User: The target is an anti-sigma factor from Myxococcota.

Target sequence: MNTPRFGKSSALLLTALTLSACANRYHVDAEAPNYAAQADLAVRVNKTEQRELTMHIDHLAPPSRIDPALKAYAVWIFVPGHGSAKLGMLDYDADDRTGEIVATAGYEKFEVVVTLEADPSTPVPSDRVVLRKVVGKG

Starting minibinder sequence: SNHHNYFGLSPEEAAEAMKEFAEENPEIRAAVEKVMKEHGLSEGDMEETVRLLLESLDIMYAFWKYVVRKRA

Modelled complex:
């Protein structure tokens, strides 16, 4: 919150405008060979300057249908100058064939990468990329 | 913090992998040479050259694919 008098009224207006203006939304189509998958990614900046990511992916085949050894979809960020970090696993719904994740990233610019994994605990992404999207400035 | 994760490689291992990648890929070789020239670096400065190269997401993605596929 900002100034005493102007800040009360203007802070409410500015806070509402800031929250509305801070969310960036992306629609991402999957890369070959998983052409059917489509993702909606929303990225907003929270009060501590972290990026909150919400991603929903439709039309995801069960991993084992693609290859019997595959167990899960994993979500990563690739960060300029720093390498990769794992955000987590998609919460996959086999009935709807959808995947969801809510996560935070402490960087302004990164590439979101979704992979198929035989070992869900791996610290390094596999080369089985489902989709990728650059987020942020530059 | 500013730590580096080179996909399971140490900085020395990443430097060696980037040298190999550059030998196999003219576009990467050109990028290595450009960074070295721009920053006054020589062949002995490959660890620093890698750090600078990986500021590019395109190069980072290509390097990751090279590393993952070579190690698989």
């Amino acid at each position: 919150m900002n100034t005493p008098r102007f800040g009360k009224s203007s802070a409410l207006l500015l806070t509402a405008l800031t929250l509305s203006a801070c969310a960036n939304r992306y629609h991402v189509d999957a890369e070959a060979p998983n052409y059917a998958a489509q993702a909606d990614l929303a990225v907003r900046v929270n009060k501590t300057e972290q990026r909150e990511l919400t991603m929903h992916i439709d039309h995801l085949a069960p991993p084992s249908r693609i290859d019997p050894a595959l167990k899960a979809y994993a979500v990563w960020i690739f960060v300029p100058g720093h390498g990769s970090a794992k955000l987590g696993m998609l919460d996959y719904d086999a009935d709807d064939r959808t995947g969801e994740i809510v996560a935070t990233a402490g960087y302004e610019k990164f590439e979101v990468v979704v992979t198929l994994e035989a070992d869900p605990s791996t610290p390094v992404p596999s080369d089985r990329v489902v989709l990728r999207k650059v987020v942020g400035k530059g | 913090s500013n730590h580096h994760n080179y996909f399971g490689l140490s900085p020395e291992e990443a430097a060696e992998a980037m040298k190999e990648f550059a030998e196999e890929n003219p576009e990467i070789r050109a990028a290595v040479e450009k960074v070295m020239k721009e920053h006054g670096l020589s062949e002995g400065d490959m660890e620093e050259t890698v750090r600078l190269l990986l500021e590019s997401l395109d190069i980072m993605y290509a390097f990751w694919k090279y590393v993952v596929r070579k190690r698989a």

Model: Every structure and binding verdict here is a prediction from a modelled interface, not a measurement.

User: Evaluate phenylalanine 7 to asparagine in the binder: better, worse, or equivalent?

Model: A far worse binder is predicted, so the starting design remains the baseline. Phe7 sits in the binder's N-terminal loop and rests against the target's Phe78 and Ser84. With asparagine there, the binder has no reliable placement. A small polar amide probably cannot replace the broad ring that covers this strand surface.

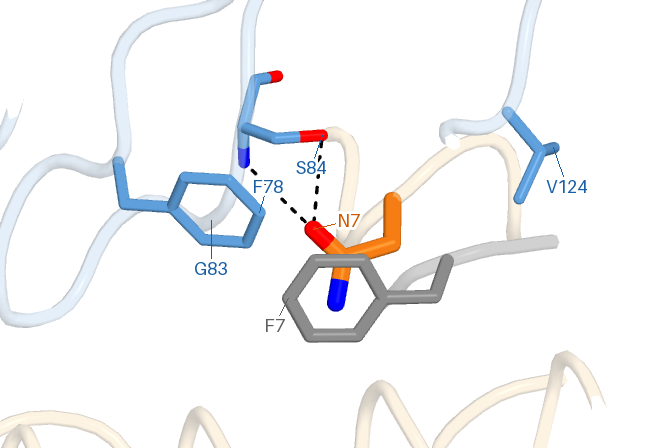
Binder phenylalanine 7 to asparagine, with the old side chain gray, the new one orange, and target residues Phe78, Gly83, Ser84 and Val124 blue. Each close-up shows one of several predicted models, with close polar atoms joined by dashes; only those that persist from model to model count as bonds in the text.

User: Predict the effect of leucine 57 to valine on complex formation.

Model: Complex formation is predicted to be disfavoured, and the baseline stands. Leu57, in the binder's fourth helix, reaches the target's Phe78, Pro80, Lys109, Glu111 and Val134. The mutant's position is uncertain, but valine is shorter and branches close to the backbone, so it may leave this patch underfilled.

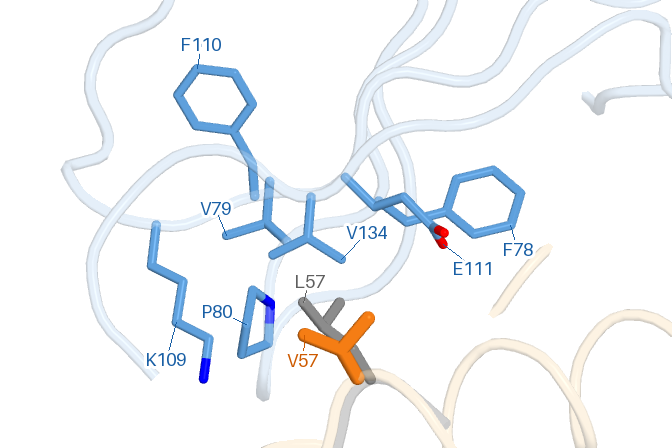
Binder leucine 57 to valine, near target Phe78, Pro80, Lys109, Glu111 and Val134.

User: Does methionine 60 to glutamine make this a better or a worse binder?

Model: A better binder, by prediction, and it becomes the baseline. Met60, in the binder's fourth helix, lies against target Phe78, Val79, Pro80 and Gly83. Glutamine keeps the Gly83 contact and hydrogen bonds to the backbone of Val79. Elsewhere, binder Phe7 gains contact with target Gly83, while binder Leu57 loses target Glu111. The target's exposed backbone seems to suit an amide better than a nonpolar chain of similar length.

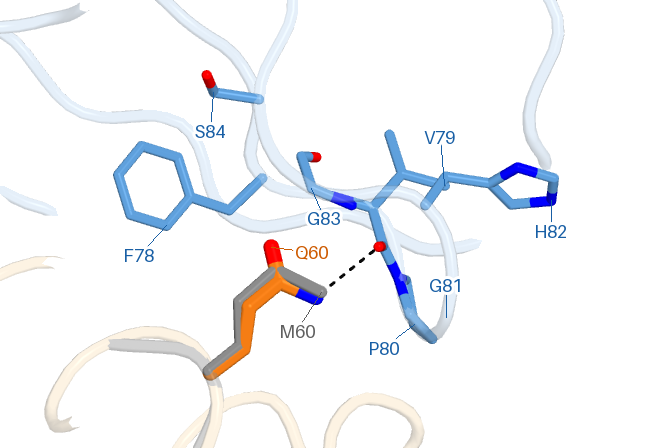
Binder methionine 60 to glutamine, beside the target stretch from Phe78 to Ser84.

User: Would you keep or drop a mutant with leucine 57 to phenylalanine and tryptophan 64 to tyrosine?

Model: Keep it as the new baseline; predicted binding improves. In the fourth helix, the binder's Phe57 retains target Pro80 and Val134, and trades Phe78 and Val79 for Lys109, Phe110 and Glu111. Binder Tyr64 covers target Phe78, Pro125, Ser126 and Val129 as tryptophan does, but leaves Asp127 and shifts the hydrogen bond from the backbone of Pro125 to that of Ser126.

Binder Tyr6 also gains a hydrogen bond to the backbone of target Gly81, binder Gln60 swaps packing on target Gly83 for a bond to its backbone, and binder Val68 meets target Ser126. The new rings may fit better, though neither can be credited alone.

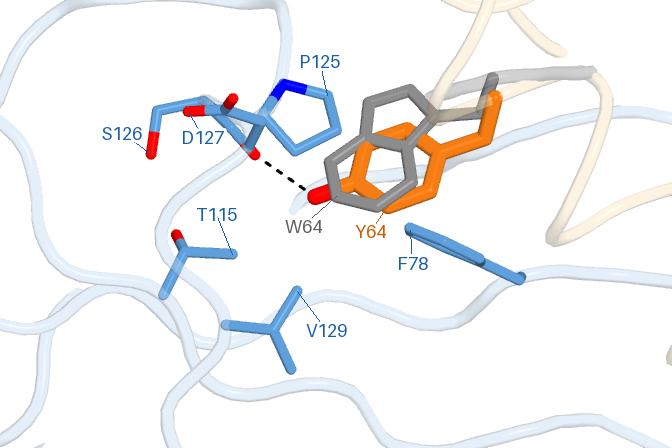
Binder tryptophan 64 to tyrosine, with target Phe78, Pro125, Ser126, Asp127 and Val129.

User: If we introduce asparagine 5 to histidine and tyrosine 64 to histidine, should we expect improvement?

Model: No, expect a steep decline; the baseline stays. In the binder, loop residue Asn5 pairs backbone to backbone with target Ser84, and Tyr64 spans target Phe78 and the loop around Ser126. No dependable complex emerges for the mutant. A smaller, more polar ring at 64 may bridge that gap poorly, although the loop substitution could also contribute.

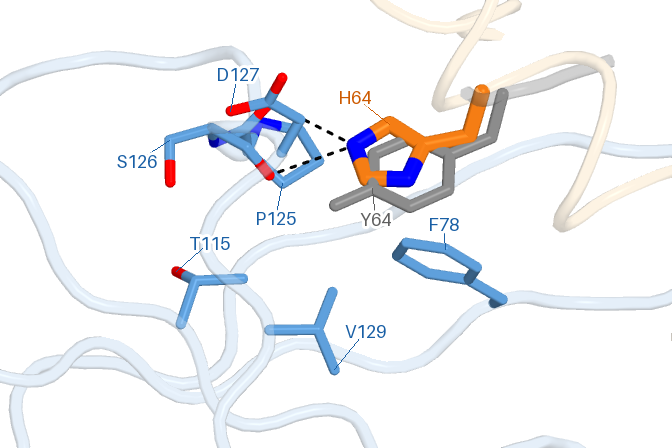
Binder tyrosine 64 to histidine, facing target Phe78, Pro125, Ser126 and Val129.

User: Evaluate methionine 36 to arginine with valine 68 to alanine: better, worse, or equivalent?

Model: Better in the prediction, and both substitutions join the baseline. Position 36, in the binder's second helix, has no lasting target contact with either side chain. In the fourth helix, Ala68 keeps target Asp127 but gives up Ser126, while binder Arg71 now rests on target Val124 and hydrogen bonds to the backbone of Pro125. The smaller alanine may let the helix end settle against this loop, but its effect is not isolated.

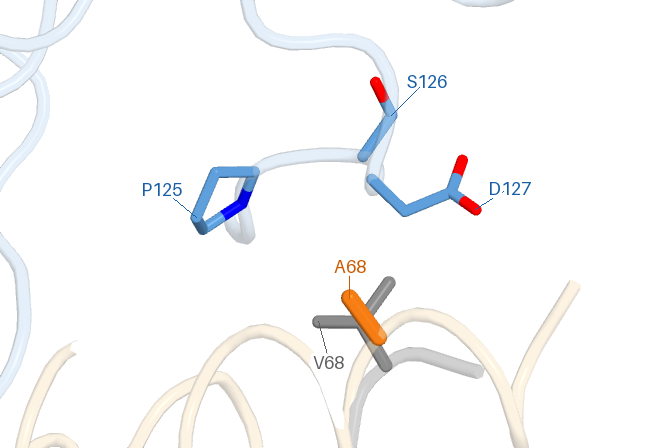
Binder valine 68 to alanine, next to target Pro125, Ser126 and Asp127.

User: Predict how phenylalanine 57 to lysine affects complex formation.

Model: It is predicted to be strongly disfavoured, so binder Phe57 stays. The ring contacts target Pro80, Lys109, Phe110, Glu111 and Val134, whereas the lysine mutant finds no convincing fit. Although lysine could in principle pair with Glu111, this patch appears to need nonpolar bulk more than a charge.

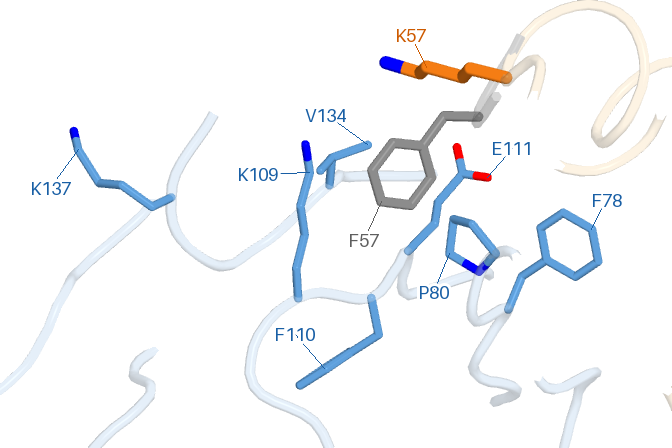
Binder phenylalanine 57 to lysine, among target Pro80, Lys109, Phe110, Glu111 and Val134.

User: Do tyrosine 61 to isoleucine and tyrosine 64 to alanine make a better or a worse binder?

Model: A much worse one, as modelled, and neither is retained. These binder tyrosines lie a helical turn apart and share target Phe78 and Val129. Tyr61 also reaches target Arg132, and Tyr64 bonds to the backbone of target Ser126. The mutant cannot be placed reliably, plausibly because removing both rings strips away much of the central packing.

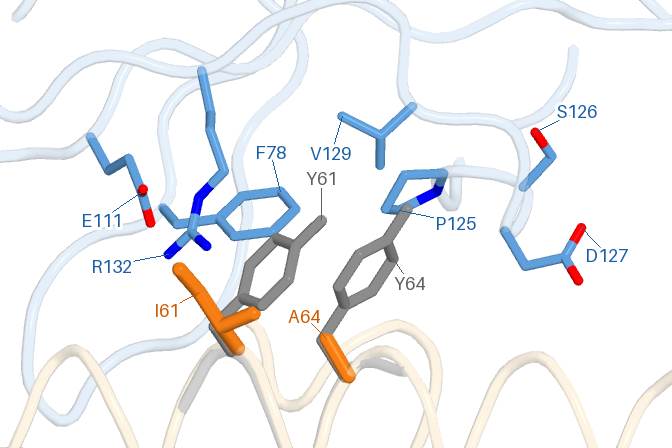
Binder tyrosine 61 to isoleucine and tyrosine 64 to alanine, overlaid on the baseline pose near target Phe78, Ser126, Val129 and Arg132.

User: Would you keep or drop glutamate 55 to arginine with alanine 68 to methionine?

Model: Drop it; predicted binding suffers badly. Glu55, in the binder's third helix, only grazes target Pro80 and Gly81, and binder Ala68 sits against target Asp127. The mutant has no trustworthy bound arrangement. Methionine might crowd the target loop, or the charge reversal might unsettle the binder.

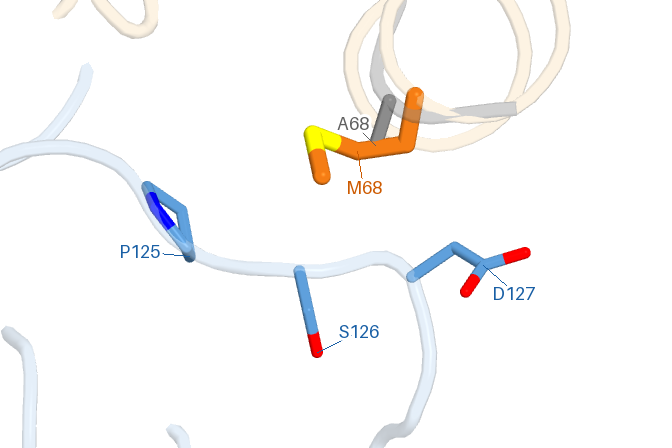
Binder alanine 68 to methionine, overlaid on the baseline pose by target Pro125, Ser126 and Asp127.

User: If we introduce lysine 65 to histidine, should the binder improve?

Model: No, expect a decline, leaving the baseline unchanged. Lys65, in the binder's fourth helix, hydrogen bonds to the backbone of target Asp127. Histidine merely brushes Asp127 and Val129, probably lacking the reach for that bond. Farther away, binder Asn5 loses its backbone pairing with target His82 and Ser84.

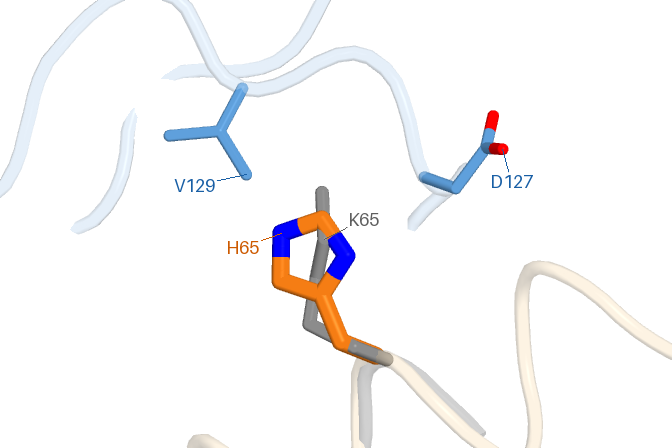
Binder lysine 65 to histidine, beside target Asp127 and Val129.

User: Evaluate tyrosine 6 to tryptophan with leucine 54 to phenylalanine: better, worse, or equivalent?

Model: Predicted to be worse, so the baseline holds. In the binder's loop, Trp6 still leans on target His82 but lacks tyrosine's hydrogen bond to the Gly81 backbone. Binder position 54, in the third helix, keeps its own backbone bond to Gly81. Binder Asn5 also loses its bond to target His82, and binder Arg71 lets go of target Val124 and Pro125. The added bulk may disturb the wider fit.

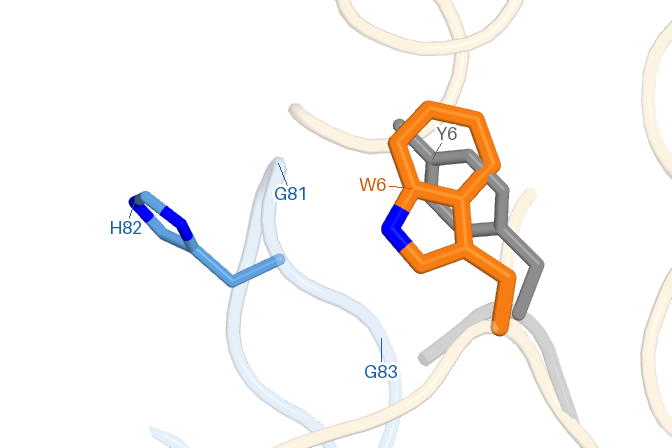
Binder tyrosine 6 to tryptophan, with target Gly81, His82 and Gly83.

User: Predict the effect of arginine 51 to lysine plus tyrosine 61 to glutamine.

Model: Complex formation is predicted to be heavily disfavoured, and both are set aside. Arg51, in the binder's third helix, hardly reaches target Gly81, while binder Tyr61 lies against target Phe78, Val129 and Arg132. The mutant's placement is unresolved. Losing the ring seems the likelier cause, since lysine preserves the charge at 51, but the pair leaves that open.

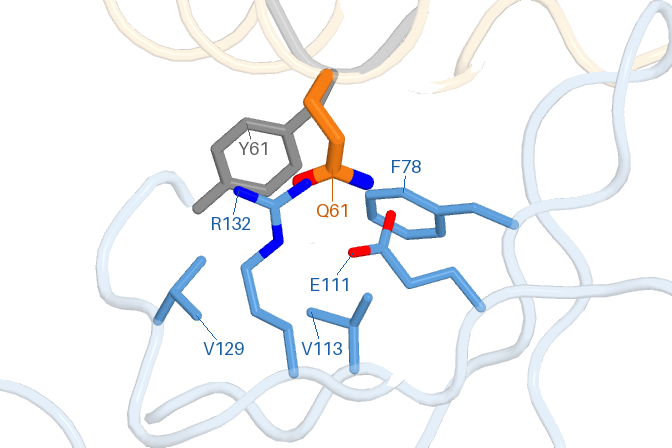
Binder tyrosine 61 to glutamine, overlaid on the baseline pose near target Phe78, Val129 and Arg132.

User: Is the binder better or worse with glycine 8 to valine and arginine 51 to histidine?

Model: Far worse, according to the prediction, so neither carries forward. The binder's Gly8 only skims target Val124, as its Arg51 does target Gly81. Such faint contacts do not explain why the mutant lacks a clear binding mode. One possibility is that the binder's loop needs a bend that glycine adopts easily.

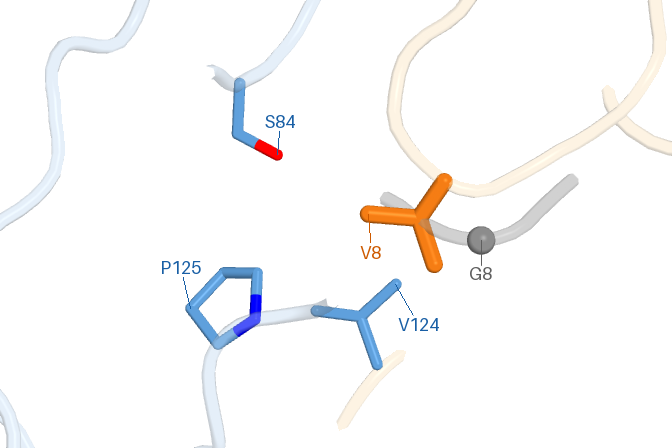
Binder glycine 8 to valine, overlaid on the baseline pose by target Ser84, Val124 and Pro125.

User: Would you keep or drop tyrosine 6 to glycine?

Model: Drop it; computed binding falls sharply. Binder Tyr6 rests on target His82 and hydrogen bonds to the backbone of Gly81, and no credible complex is found without it. Glycine removes the side chain and adds flexibility, which probably costs the loop both its grip and its shape.

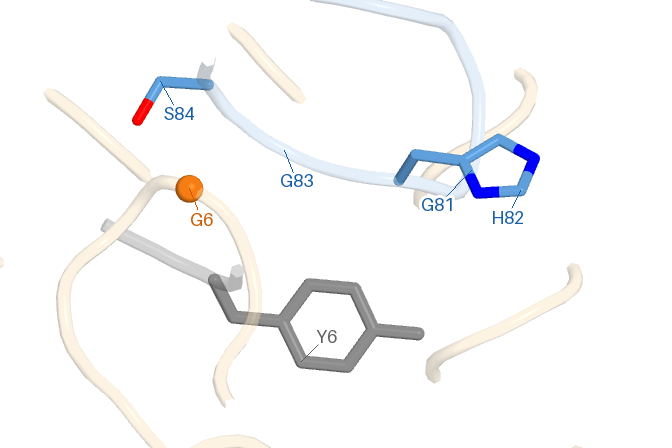
Binder tyrosine 6 to glycine, overlaid on the baseline pose along target Gly81 to Ser84.

User: If we introduce glycine 8 to alanine and lysine 65 to leucine, should we expect a gain?

Model: No, expect a large loss, with the baseline staying as it is. Binder Gly8 scarcely meets target Val124, but binder Lys65 donates a hydrogen bond to the backbone of target Asp127, which leucine's side chain cannot do. The mutant has no settled position. That missing donor, strain in the loop at 8, or both could be responsible.

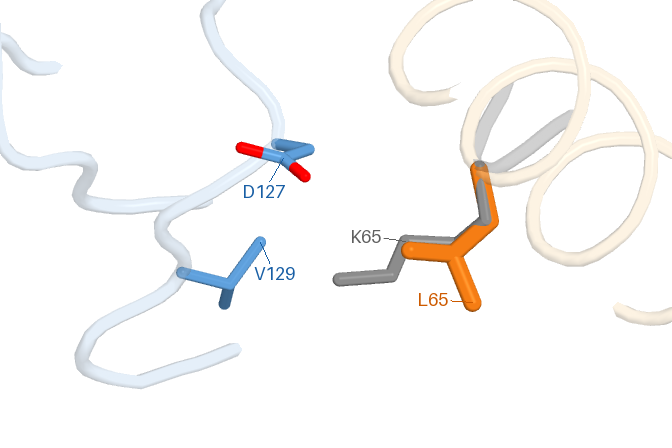
Binder lysine 65 to leucine, overlaid on the baseline pose beside target Asp127 and Val129.

User: Evaluate phenylalanine 57 to proline with tyrosine 61 to lysine: better, worse, or equivalent?

Model: Much worse predicted binding, so the baseline is kept. The binder loses one ring against the target patch around Pro80 and Val134, and another against Phe78, Val129 and Arg132. No reliable complex results. Besides the likely loss of packing, proline may distort the fourth helix, and lysine may be repelled by target Arg132.

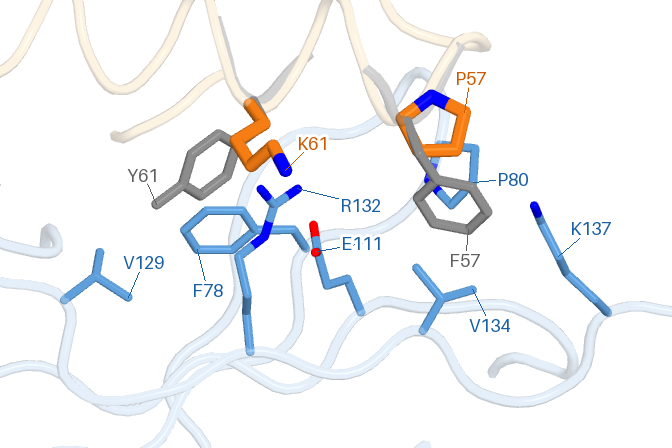
Binder phenylalanine 57 to proline and tyrosine 61 to lysine, overlaid on the baseline pose near target Phe78, Pro80, Arg132 and Val134.

User: Predict what leucine 54 to serine and alanine 68 to histidine do to complex formation.

Model: It is predicted to be greatly disfavoured, and neither is adopted. Binder Leu54 bonds to target Gly81 through its backbone, and binder Ala68 touches target Asp127. The mutant's contacts are uncertain. Serine could make the same backbone bond but may support the third helix less well, while histidine may be too bulky beside the target loop.

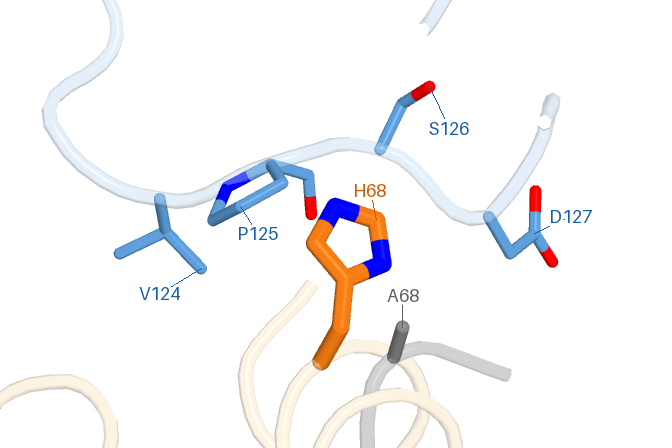
Binder alanine 68 to histidine, with target Val124, Pro125, Ser126 and Asp127.

User: Do phenylalanine 7 to tyrosine and phenylalanine 57 to isoleucine give a better or a worse binder?

Model: A worse one is predicted, so both phenylalanines remain. Binder Tyr7 keeps target Phe78, Gly83 and Ser84 and adds Pro125. Binder Ile57 holds target Pro80 and Val134 but loses Lys109, Phe110 and Glu111. Together with the valine mutant, this suggests that branching near the backbone suits 57 poorly, though a cost from Tyr7 is not excluded.

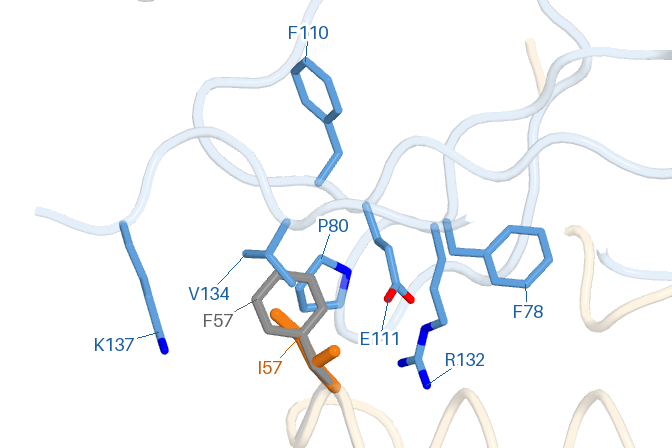
Binder phenylalanine 57 to isoleucine, among target Pro80, Phe110, Glu111 and Val134.

User: Would you keep or drop histidine 4 to glutamine with glutamine 60 to arginine?

Model: Drop it; modelled binding suffers severely. In the baseline, the binder's loop residue His4 lies on target His82, and its Gln60 hydrogen bonds to the target backbone at Val79, Gly81 and Gly83. The mutant yields no well-defined complex. Arginine is longer and cannot accept hydrogen bonds as an amide does, so it probably fits this turn badly, though losing His4 may matter too.

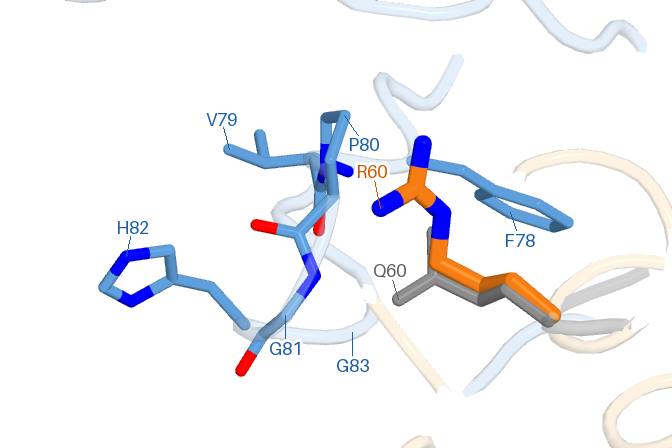
Binder glutamine 60 to arginine, overlaid on the baseline pose along target Phe78 to Gly83.

User: Which design is best overall?

Model: The one combining methionine 36 to arginine, leucine 57 to phenylalanine, methionine 60 to glutamine, tryptophan 64 to tyrosine and valine 68 to alanine. It is predicted to bind far better than the start, with a confidently modelled interface.

Final sequence: SNHHNYFGLSPEEAAEAMKEFAEENPEIRAAVEKVRKEHGLSEGDMEETVRLLLESFDIQYAFYKYVARKRA

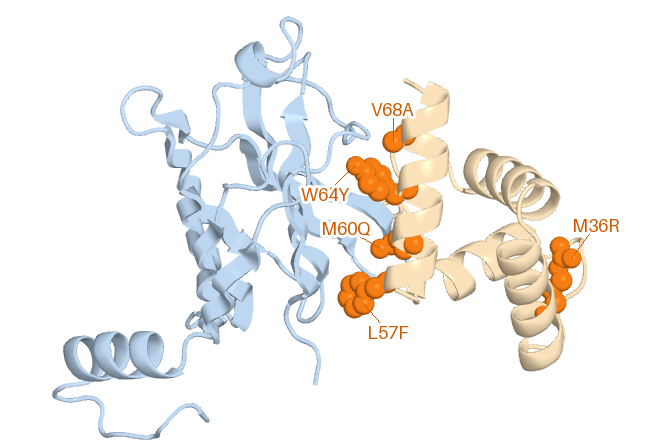
The whole final complex, with the target pale blue, the binder pale orange, and side chains that differ from the start as orange spheres.

User: What does this target want from a binder?

Model: The predictions favour aromatic packing combined with hydrogen bonds to the target's backbone. The binder's Phe7, Tyr61 and Tyr64 surround target Phe78, and its Phe57 covers the patch around target Pro80 and Val134. An amide at binder position 60 and tyrosine at 6 engage the target's turn around Gly81, alongside backbone bonds from binder Asn5 and Leu54. The binder's Tyr64, Lys65 and Arg71 bond to the target loop from Pro125 to Asp127, apparently helped by a small residue at binder position 68.

Single substitutions argue against glycine at binder position 6, asparagine at 7, valine or lysine at 57, and histidine at 65. Less certainly, since the evidence comes from pairs, the predictions also disfavour replacing Gly8, putting arginine at 60, shrinking the tyrosines at 61 and 64, or adding bulk at 68.